Mutating a minibinder against a Microgenomates peptidase domain

The target is a peptidase S24/S26A/S26B/S26C domain-containing protein from the Microgenomates group.

Target sequence: MVSFNIFNFFPLQKFRIEENSMSPFLKPGDTVLISRFGKIKIGDVVVFEVNDKHYVKRIEKIKGDKYFLTGDNKKESIDSRRFGWIEKKDIIGKVIANF

Starting binder: HLSLEMQIIKNTPEAKEFVDVLAEILKEGPGVSDKTIKKLEKARDKTVKALREKGSEDHLEAANLLKEITEWVKQQIKEGNFEDILKIIKKLQ

All structures and changes in binding described here come from prediction, not from experiment.

1. E79N leaves predicted binding about the same. Position 79 lies in the binder's fourth helix, and neither glutamate nor asparagine makes a lasting contact with the target, so the lost charge probably has little to act on. The starting binder remains the best design so far.

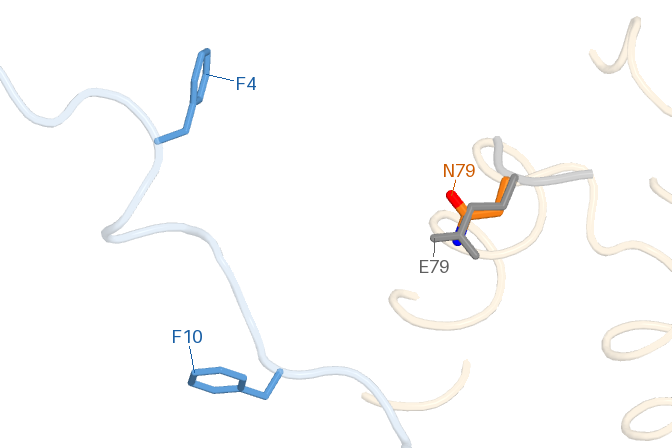
E79N near target F4 and F10, with the old side chain in gray, the new one in orange and target residues in blue. Only one of the repeated predictions is pictured each time, with dashes for its possible hydrogen bonds; the description keeps to bonds found in a majority of the models.

2. L2K/L65K is predicted to bind far worse, and both mutations are dropped. L2, in the binder's N-terminal loop, only grazes target I96 and A97, while L65 in helix 4 rests against I96. The variant has no reliable pose from which to read new contacts. A charged lysine at 65 would suit that hydrophobic strand residue poorly, though the lysine at 2 may share the blame.

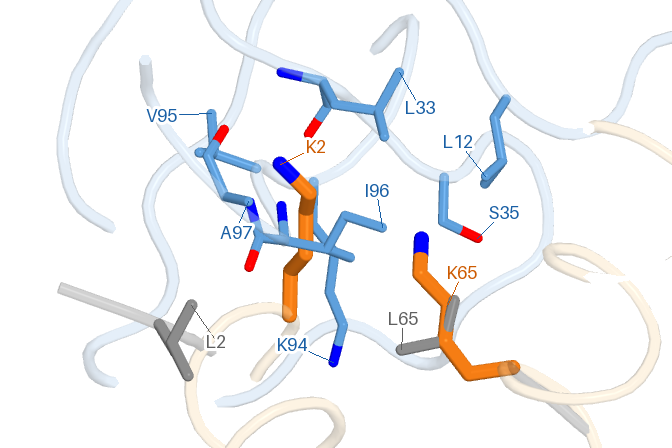
L2K/L65K overlaid on the earlier design's pose, near target L12, L33, S35 and K94 to A97.

3. With D84E, predicted affinity holds steady. In helix 5, D84 lies against target K14 and forms a salt bridge with it, and the longer glutamate does the same. The flexible lysine seems able to meet either acid, and the design keeps D84.

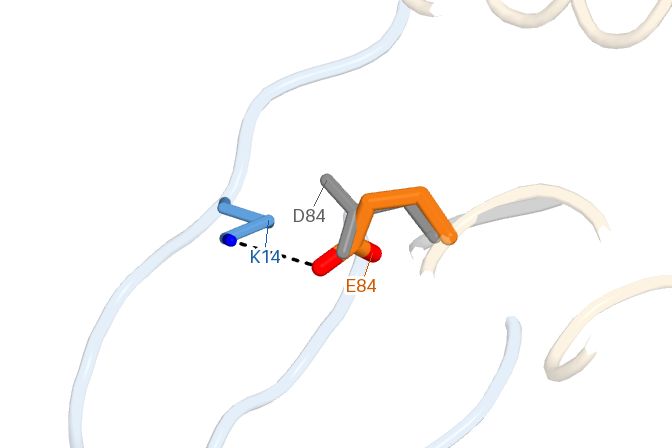
D84E beside target K14.

4. S3A/E68G brings no real predicted gain or loss and is not kept. S3, in the N-terminal loop, touches target I96 and shares a backbone hydrogen bond with it, whereas alanine sits against target K94. E68 in helix 4 covers target P11 and L12 and hydrogen bonds to S35, but glycine only brushes L12.

The binder also shifts. Its L4 reaches target K41, and its E61 meets target G38 and bonds to that backbone. Meanwhile, binder E5 loses its salt bridge to target K41, D84 no longer packs against target K14, and K91 loses its bond to the target's N98 backbone. The new contacts may offset the lost ones.

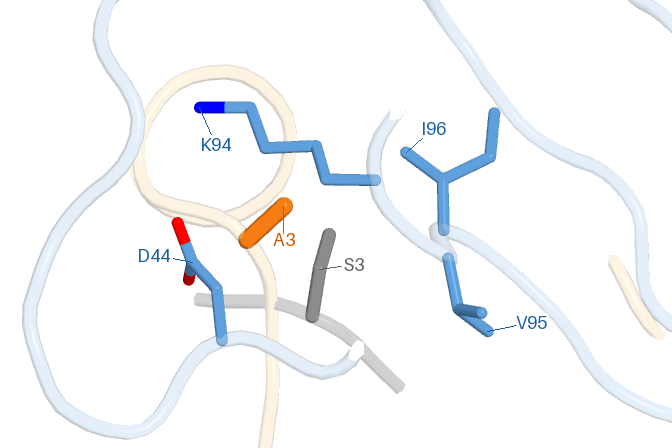
S3A with target D44, K94, V95 and I96.

5. E68L is predicted to bind about as well as the best design so far. Leucine gives up the contacts with target P11, L12 and S35 and leans on target F37 instead. Trading a hydrogen bond for hydrophobic contact with an aromatic ring appears to come out even, and E68 stays.

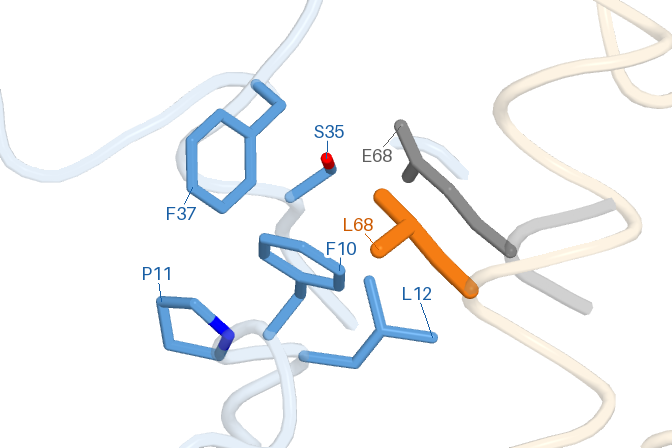
E68L among target F10, P11, L12, S35 and F37.

6. E5H/E68V causes a large predicted loss and is discarded. E5, in helix 1, forms salt bridges with target K41 and K94, which a mostly neutral histidine could not replace. Valine cannot make E68's hydrogen bond to target S35, and its branched shape is unfavorable in helices. No trustworthy pose emerges. Since position 68 has tolerated glycine and leucine, E5H is the likelier cause, but the two are not separated.

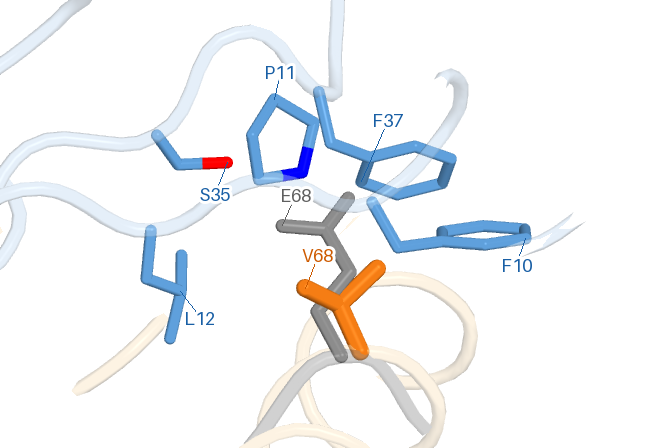
E68V with target F10, P11, L12, S35 and F37.

7. Predicted affinity decreases with E5S/E79D, so neither is retained. Serine at 5 makes no stable contact where glutamate paired with target K41 and K94, and position 79 stays out of contact. Binder E57 also loses its salt bridge to target K39 and D84 its packing on target K14, although E61 picks up target G38. Given the neutral result for E79N, the missing charge at 5 is the more plausible explanation.

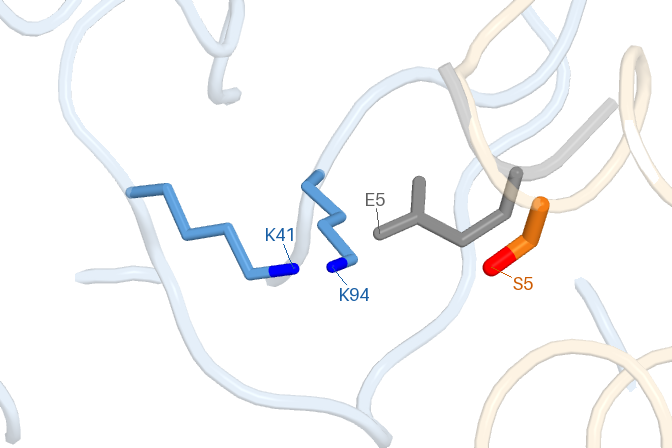
E5S beside target K41 and K94.

8. L2A makes little difference to predicted binding. Alanine skims target I96 and A97 just as leucine does, and binder K91 gains contact with A97. The leucine's bulk apparently contributes little, but removing it offers no advantage, so L2 stays.

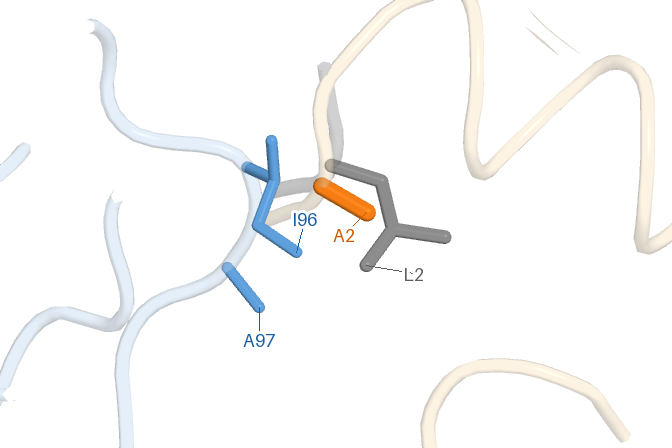
L2A next to target I96 and A97.

9. For K87M, predicted affinity is essentially unchanged. K87 in helix 5 lies against target F99, and so does methionine. Both can offer the ring a long nonpolar stretch, which may be why the charge is dispensable. The starting binder is still the best design so far.

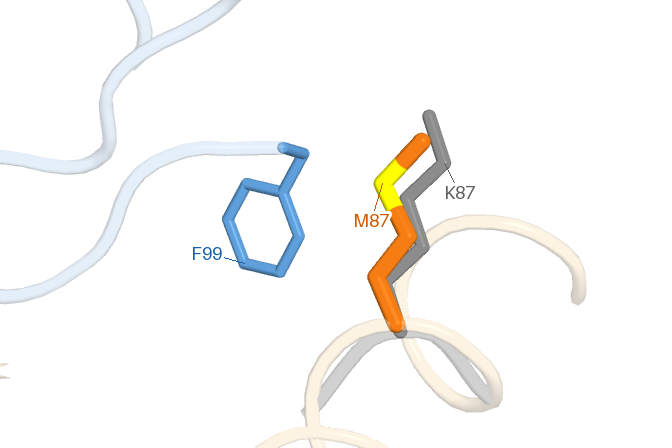
K87M against target F99.

10. E68Q/K87N is predicted to boost binding and becomes the best design so far. Glutamine keeps glutamate's contacts with target P11 and L12 and its hydrogen bond to S35, while asparagine still touches target F99. These contacts do not explain the gain. Neutral amides may be cheaper than charges to bury beside nonpolar residues, although removing either charge earlier did not help. Neither mutation can take the credit alone, and both are carried forward.

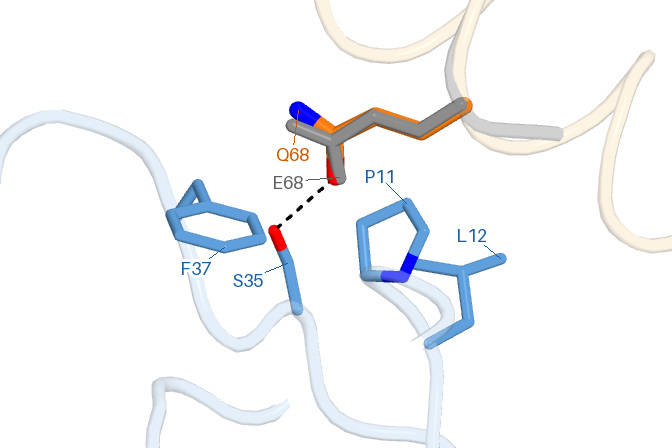
E68Q with target P11, L12, S35 and F37.

11. L2R/E79R is predicted to bind worse than the new best design so far and is set aside. Arginine at 2 grazes target I96 but no longer A97, which binder K91 now touches, and arginine at 79 finds no steady partner. Such small changes hardly account for the loss. The added positive charge may be unwelcome near a lysine-rich target surface.

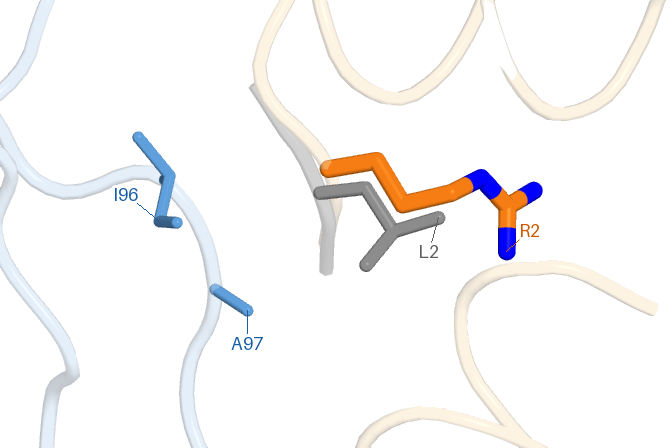
L2R near target I96 and A97.

12. E61V/L65A sharply diminishes predicted binding, leaving no dependable pose, and is not adopted. Both positions are in helix 4. In the best design so far, E61 hydrogen bonds to the backbone of target K39, which a valine side chain cannot do, and alanine at 65 would cover much less of target I96 than leucine. This result and trial 2 both suggest that L65 matters, though it is never changed alone.

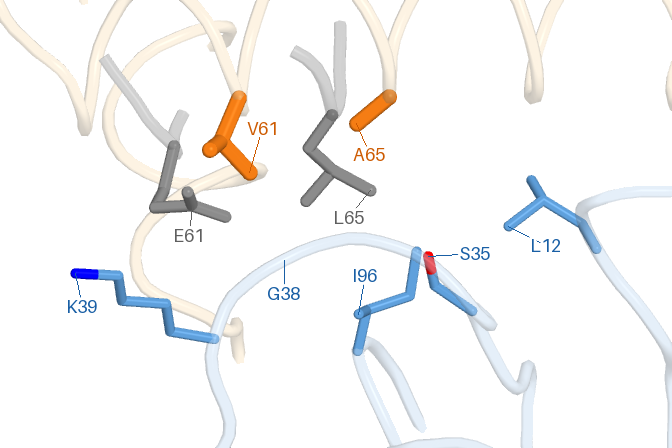
E61V/L65A with target L12, S35, G38, K39 and I96.

13. M6L/Q68N gives a predicted loss, and both are dropped. M6 in helix 1 packs against target I96, whereas leucine makes only glancing contact with I96 and A97. Asparagine at 68 keeps target P11 but loses L12 and the bond to S35, and binder E61 loses its bond to the target's K39 backbone. Both replacements have less reach, which may loosen the fit. Glycine and leucine at 68 gave up the S35 bond without a net cost, so that bond alone is an unlikely explanation.

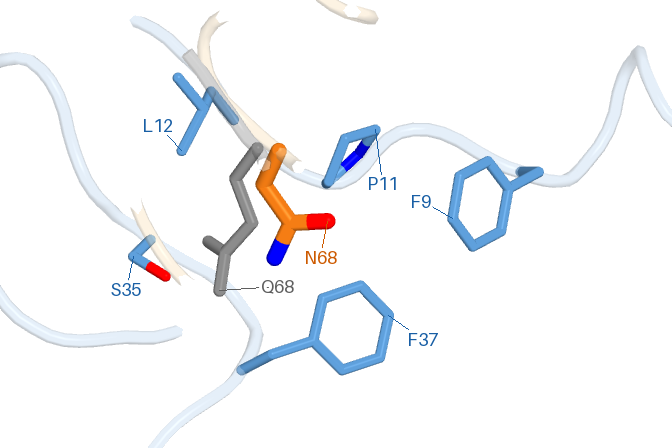
Q68N among target F9, P11, L12, S35 and F37.

14. With S3W/E61W, predicted affinity decreases steeply, and the variant is not kept. S3 holds its backbone close against target I96, and E61 bonds to the target's loop at K39. Tryptophan may be too bulky for either spot, but with no credible pose, crowding is only an inference.

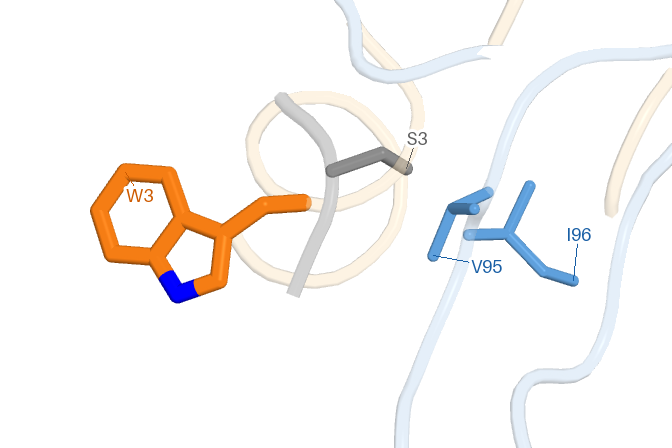
S3W overlaid on the earlier design's pose, beside target V95 and I96.

15. A15S has no appreciable effect on predicted binding. This helix 2 position makes no sustained contact with the target as either alanine or serine, so the added hydroxyl presumably has nothing to offer the interface. A15 stays.

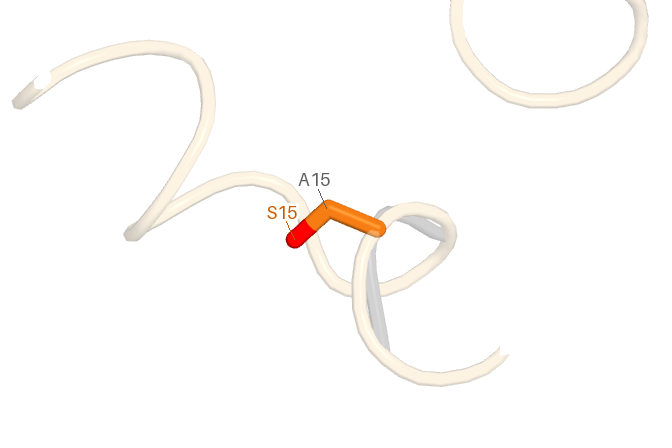
A15S, with no target residue close enough to be drawn.

16. H1Y is predicted to bind better and becomes the best design so far. Histidine at the binder's N-terminus touches target F25 and hydrogen bonds through its backbone to target N98. Tyrosine leaves F25 and settles against target V45, V95 and I96. It keeps the bond to N98 and adds a backbone-to-backbone one, while binder K91 gains a further bond to N98. The larger, more hydrophobic ring likely suits these nonpolar strand residues and helps anchor the terminus along the strand.

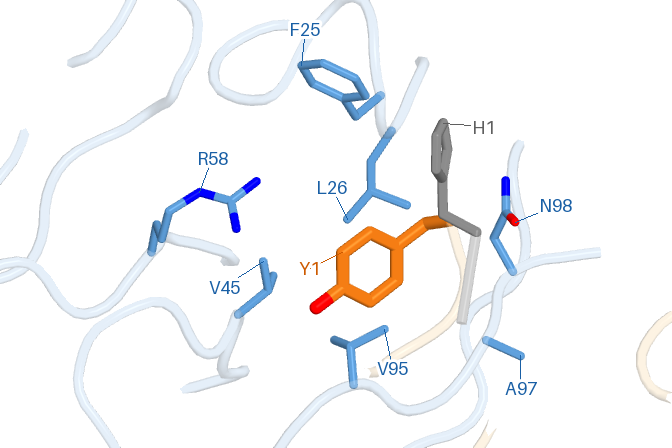
H1Y with target F25, L26, V45, R58, V95, A97 and N98.

The best design overall carries H1Y/E68Q/K87N. It has a confidently modelled interface and is predicted to bind far better than the starting binder.

Final binder: YLSLEMQIIKNTPEAKEFVDVLAEILKEGPGVSDKTIKKLEKARDKTVKALREKGSEDHLEAANLLKQITEWVKQQIKEGNFEDILNIIKKLQ

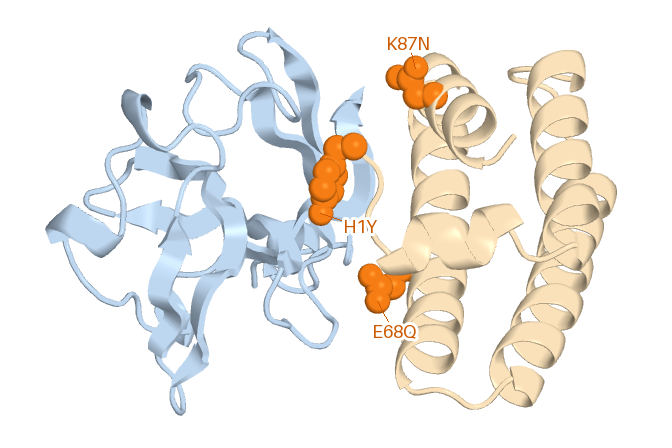
The final complex, with the target in pale blue, the binder in pale orange and the side chains that differ from the start as orange spheres.

The predictions favor a binder that covers the target's C-terminal strand around I96. The clearest single lesson is tyrosine at binder position 1, against target V45, V95 and I96. Around it, the favored design has a small S3 that pairs its backbone with the strand, and hydrophobic M6 and L65 on I96, though the evidence for these comes from paired mutations.

The target's lysines appear to want acidic partners: binder E5 for K41 and K94, E57 for K39 with E61 bonding to its backbone, and either acid at 84 for K14. Binder Q68, beside target P11, L12 and S35, and N87, on target F99, are favored as a pair, although both sites accept other residues. Binder W72 on target L12 and L33, Q75 on F10, and K91 on A97 to F99 complete the modelled interface but are never varied.

As far as the paired trials can show, the predictions argue against removing the acid at 5, putting a charged or small residue at 65, or shortening 6 and 68 together. They also disfavor tryptophans at 3 and 61 and added positive charge near the N-terminus.